The target is a PDZ domain-containing protein from Agaricomycetes: MSVWGKVGVQVCEVATTLYEKSRKSLVGDGTYAGFVEQVLSQVPNAVLPTPPSYGYLVYAQTGSTVTKRASDILPGDIMVALDAKLQGHKGIQKYHQNIGVGELFVAVVSDFEMKKSKVKVFQANQHVGQQSVEGVSYRLEDLKAGTIQVSLP

The starting binder is a nanobody, numbered sequentially along the chain rather than by an antibody scheme: EVQLVESGGRLVRTGGSLRLSCAASGFTSSIVAMGWFRQAPGKEREVVAAIIFFIDYPWHADFVKGRFTISRDNAKNTVYLQMNSLKPEDTAVYYCAAAFNAYRYNEESEYDYWGQGTQVTVSS

The site on the target is built largely from loops, including Pro51 to Tyr54 and Gly100 to Leu104, with strand residues such as Val80, Leu82 and Thr147 and the helix residue Ala33. Every structure and binding verdict here comes from computation, not experiment.

Q: The starting nanobody is the first working design, and the prediction cannot place it reliably on the target, so its contacts are unknown. How does Tyr57Asn, in CDR2, fare?

A: It comes out behind in the prediction. The candidate has no dependable placement either, so the loss of the aromatic ring is only a possible cause.

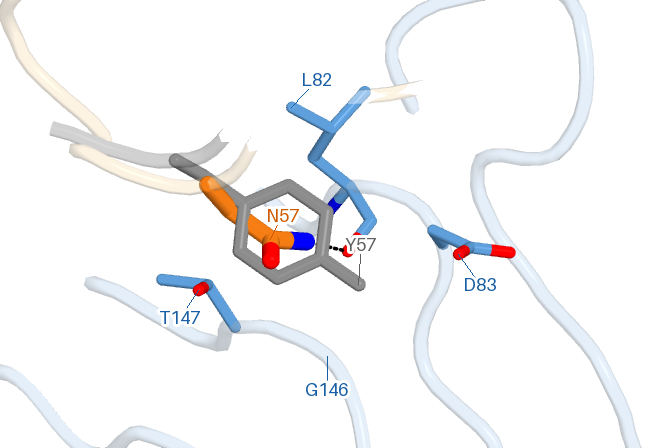
Tyr57Asn, with the old side chain gray, the new one orange, and target Leu82, Asp83, Gly146 and Thr147 blue. Each close-up shows one of several predicted models, with close polar atoms joined by dashes; the discussion ignores those that don't recur across predictions.

Q: What about a larger ring at the same position, Tyr57Trp?

A: The modelled interaction gets weaker, and the contacts remain unresolved. Aromatic character alone seems insufficient here, and tyrosine's size or hydroxyl may matter.

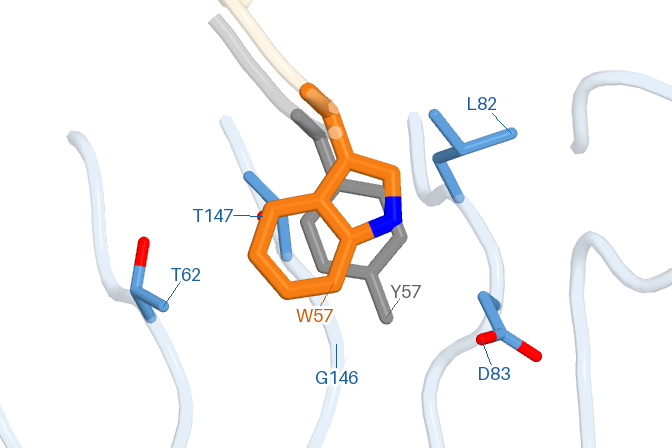
Tyr57Trp beside target Thr62, Leu82, Asp83, Gly146 and Thr147.

Q: Ile55Gly removes a branched hydrophobic side chain from CDR2. What follows?

A: The candidate falls behind in the prediction, with no settled position on the target. Glycine offers less surface to bury and loosens the backbone, and either could contribute.

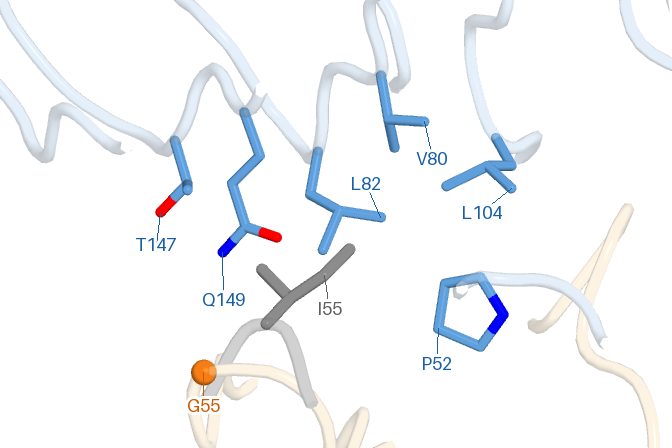
Ile55Gly with target residues including Pro52, Val80, Leu82 and Leu104.

Q: In CDR3, Tyr105Ser keeps a hydroxyl and drops the ring. How does it compare?

A: The modelled interaction weakens. No trustworthy contacts show why, though serine cannot hold its hydroxyl as far out as tyrosine does.

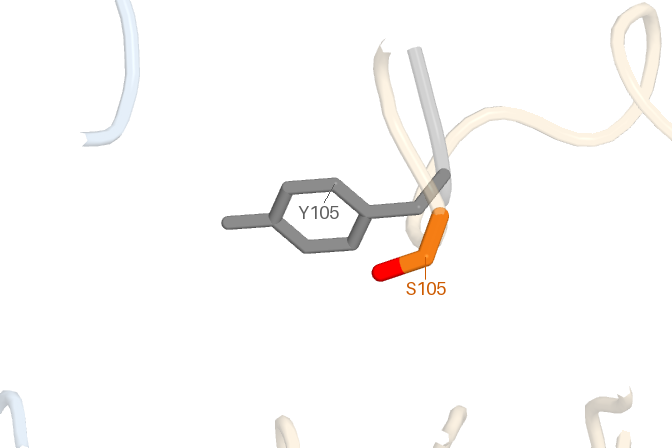
Tyr105Ser, with the old binder laid onto the new pose.

Q: What does Tyr105Leu, offering hydrophobic bulk with no hydroxyl, do there?

A: It also comes out behind, and its predicted placement stays uncertain. Together, serine and leucine suggest that neither a hydroxyl nor a nonpolar side chain alone replaces this tyrosine.

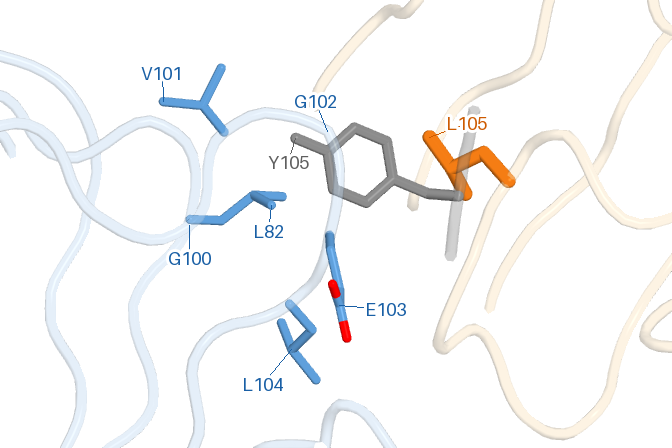
Tyr105Leu near target Leu82 and the loop from Gly100 to Leu104.

Q: Arg104Gln makes a positive CDR3 residue neutral. Which way does the prediction move?

A: Toward a weaker modelled interaction. Arginine's charge or reach may be useful at a site with acidic residues, but there is no reliable complex to confirm this.

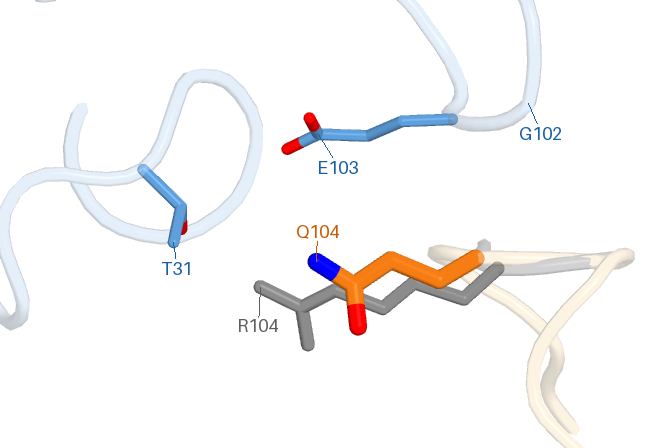
Arg104Gln with target Thr31, Gly102 and Glu103.

Q: How does Trp59Asn, exchanging a broad CDR2 ring for a small amide, turn out?

A: It ends up behind the working design in the prediction. Its contacts are unknown, which leaves the loss of nonpolar surface as a guess at the cause.

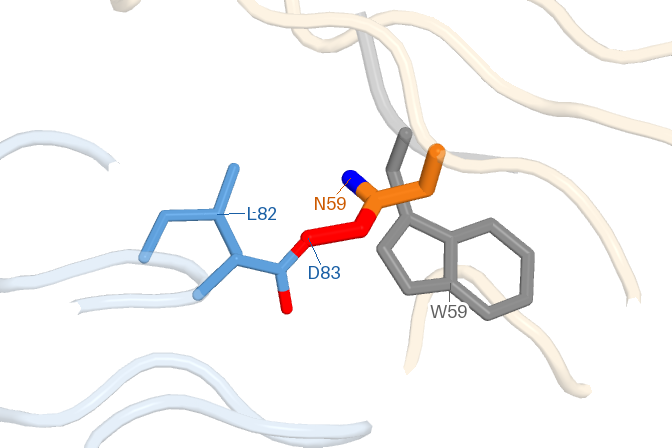
Trp59Asn next to target Leu82 and Asp83.

Q: Tyr103Glu puts a negative charge in place of a CDR3 ring. What is the effect?

A: The modelled interaction gets weaker, again without a clear binding position. The ring may be missed, the charge may be unwelcome, or both.

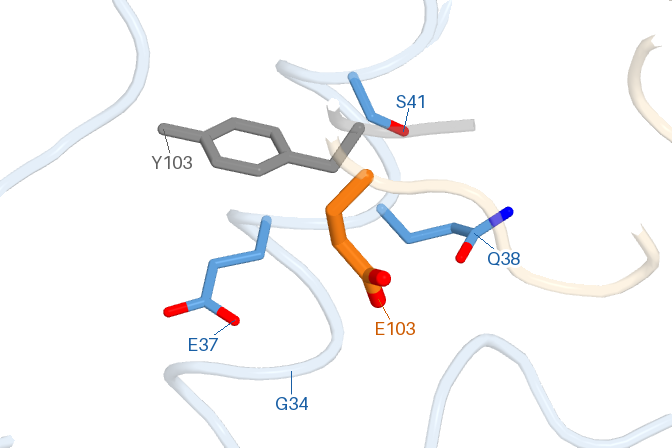
Tyr103Glu, with the old binder laid onto the new pose, near target Gly34, Glu37, Gln38 and Ser41.

Q: Asn106Thr swaps one small polar CDR3 residue for another. What happens?

A: This candidate comes out ahead in the prediction and becomes the working design. The nanobody now has a well-defined place on the target, where its Thr106 just grazes target Gly102. So light a contact does not explain the gain. Threonine branches close to the backbone and may help set the shape of CDR3.

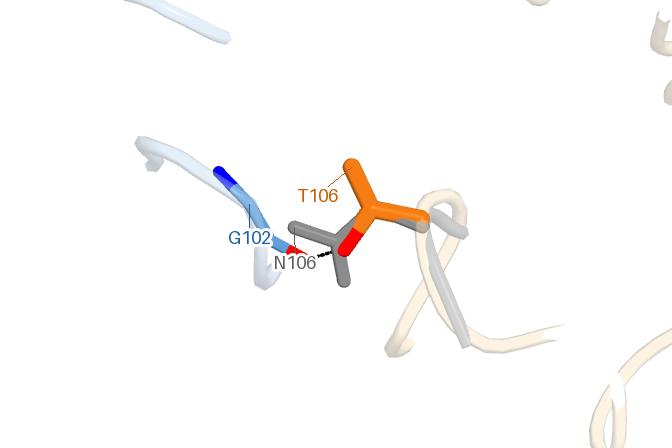
Asn106Thr beside target Gly102.

Q: The binder's Phe100, in CDR3, only brushes target Thr50 and Pro51. What comes of Phe100Leu?

A: It lands far behind in the prediction, and the nanobody can no longer be placed reliably. Those faint contacts hardly account for such a loss. The ring may instead support the binder's own loop, a role that target contacts would not reveal.

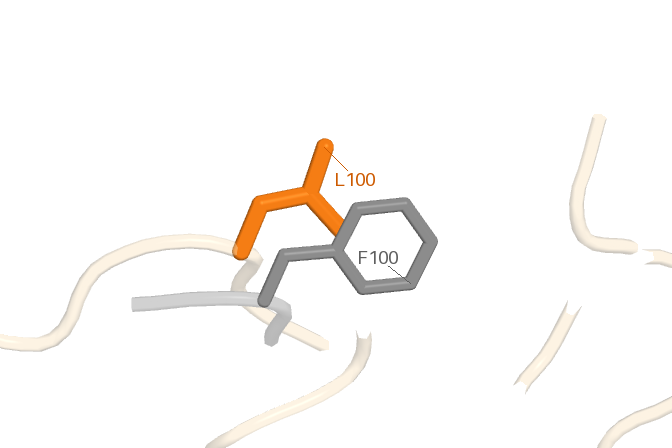
A close-up of Phe100Leu.

Q: The binder's Tyr105 rests against target Leu82, Gly102 and Glu103 and hydrogen-bonds to the target backbone at Gly100 and Gly102. How does Tyr105Gln fare?

A: The modelled interaction gets much weaker, and the defined pose disappears. Glutamine can form hydrogen bonds but has no broad, rigid ring. With serine and leucine also behind, the likely lesson is that tyrosine supplies packing and well-placed hydrogen bonding together.

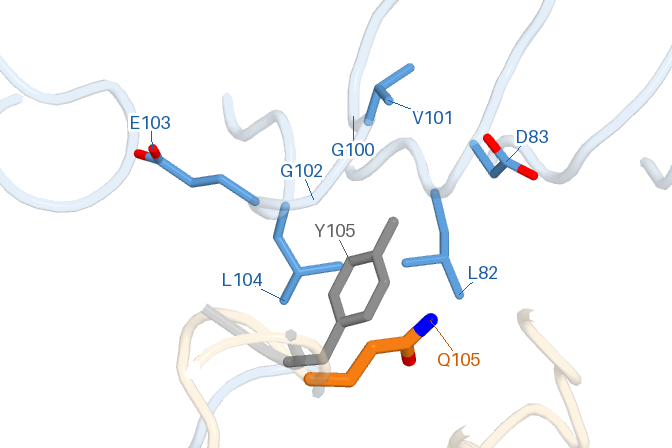
Tyr105Gln laid onto the earlier design's pose, with target Leu82, Asp83 and Gly100 to Leu104.

Q: In CDR1, Val32 leans on target Pro52. What does the more polar Val32Asn do?

A: The modelled interaction gets stronger, and the mutation joins Asn106Thr in the working design. Asn32 touches target Pro51 and Pro52 and hydrogen-bonds to the Pro51 backbone. An amide can donate a bond to a backbone carbonyl, which valine's side chain cannot, and this may be part of the gain.

Other contacts shift too. Binder Tyr103 trades a hydrogen bond with target Glu103 for one with target Tyr54, and binder Tyr105 gains a backbone-to-backbone bond with target Gly102. Meanwhile binder Ile55 leaves target Pro52, and binder Ala102 loses its backbone bond with target Pro51. The benefit may reflect this wider resettling.

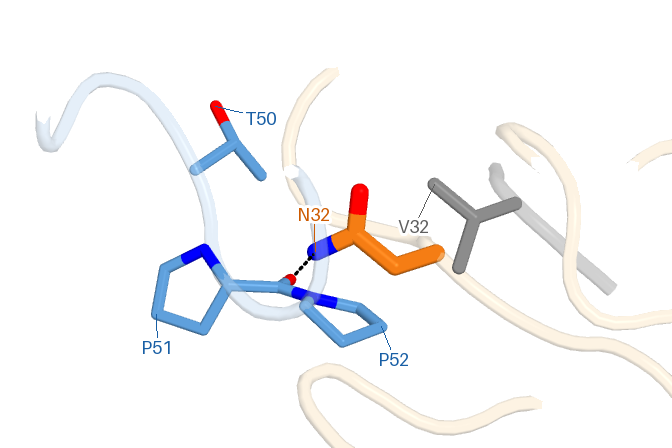
Val32Asn with target Thr50, Pro51 and Pro52.

Q: Besides bonding to target Tyr54, binder Tyr103 lies against target Ala33, Pro52 and Leu104, and its backbone hydrogen-bonds to that of Leu104. What happens when Tyr103Phe removes its hydroxyl?

A: The candidate comes out ahead in the prediction and is carried forward. Phe103 keeps the packing with target Ala33 and Leu104 and the backbone bond, while giving up the Tyr54 bond and the Pro52 contact. Elsewhere, binder Trp59 now meets target Leu82. These surroundings are largely nonpolar, so the hydroxyl's bond may not repay the cost of taking it out of water. That reading also fits the result for glutamate at this position.

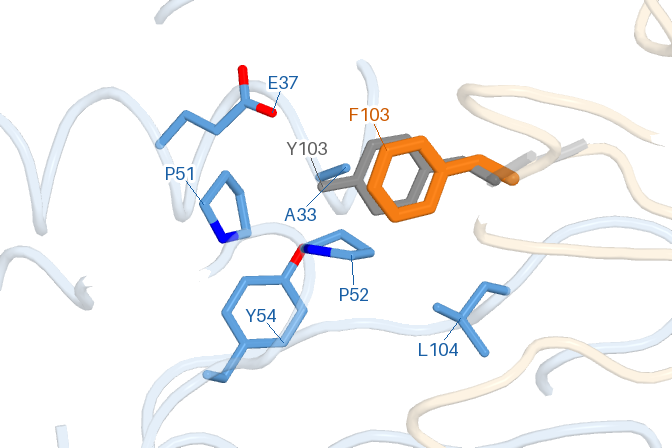
Tyr103Phe among target residues including Ala33, Pro52, Tyr54 and Leu104.

Q: The binder's Phe54, in CDR2, contacts target Pro52, Ser53, Tyr54, Val80 and Leu104. How does Phe54Val compare?

A: It falls far behind, with no dependable pose in the prediction. Valine is hydrophobic too, but probably too short to reach across from the proline-bearing loop to target Val80 and Leu104.

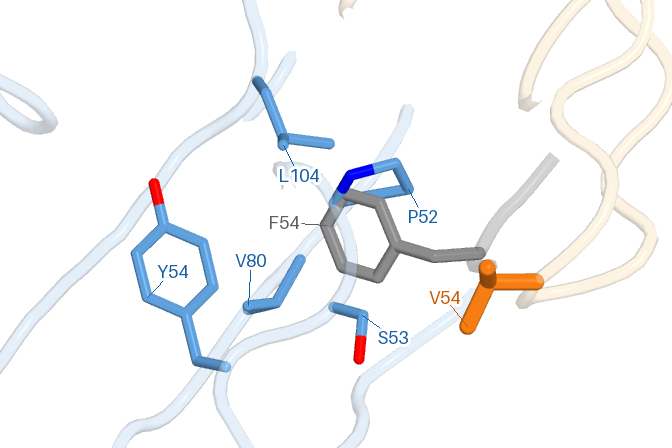
Phe54Val with target Pro52, Ser53, Tyr54, Val80 and Leu104.

Q: The binder's Tyr57 sits against target Thr62, Leu82, Gly146 and Thr147. What is the result of Tyr57Arg?

A: The modelled interaction becomes far weaker, and the placement turns uncertain. A flexible, charged side chain seems a poor match for this uncharged patch. Since asparagine and tryptophan also trail tyrosine, the patch appears to prefer a ring of about tyrosine's size.

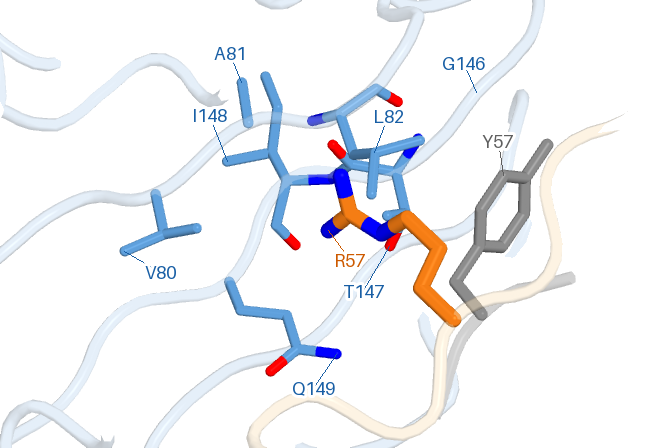
Tyr57Arg laid onto the earlier design's pose, with target Val80 to Leu82 and Gly146 to Gln149.

The best design overall carries Val32Asn/Tyr103Phe/Asn106Thr. It comes out far ahead of the start in the prediction, and its interface is modelled with confidence. Its sequence is: EVQLVESGGRLVRTGGSLRLSCAASGFTSSINAMGWFRQAPGKEREVVAAIIFFIDYPWHADFVKGRFTISRDNAKNTVYLQMNSLKPEDTAVYYCAAAFNAFRYTEESEYDYWGQGTQVTVSS

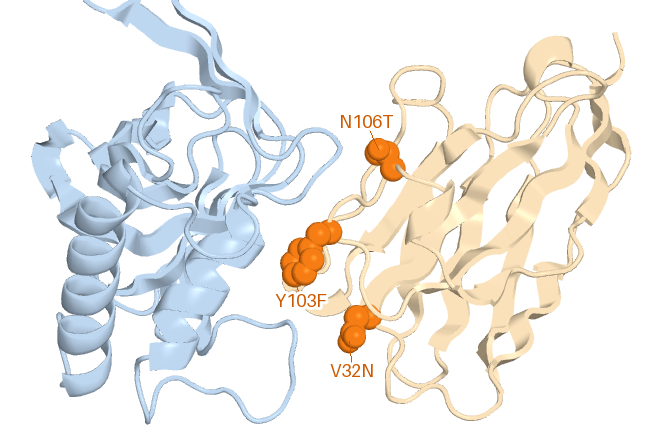
The whole final complex, with the target pale blue, the binder pale orange and the side chains that differ from the start as orange spheres.

Against this target, the predictions favor a hydrophobic CDR2 face over target Val80, Leu82 and Leu104. Binder Ile52 and Ile55 supply branched side chains, while Phe54, Tyr57 and Trp59 supply rings. In the framework, binder Lys65 forms a salt bridge with target Asp83 but also lies near the like-charged target Lys85, and its net value is untested.

In CDR3, they favor phenylalanine at binder position 103 and tyrosine at 105, both pairing their backbones with the target's Gly100 to Leu104 loop. Between them, arginine is preferred to glutamine and rests on target Glu103. Small polar residues suit binder positions 106 and 32, threonine and asparagine respectively, although in the final model Asn32 retains only its contact with target Pro52.

The predictions argue against shrinking the hydrophobic side chains at binder positions 54, 55 and 59, placing arginine at 57 or glutamate at 103, and replacing Tyr57 or Tyr105. They also favor keeping the ring of binder Phe100, however little of the target it touches.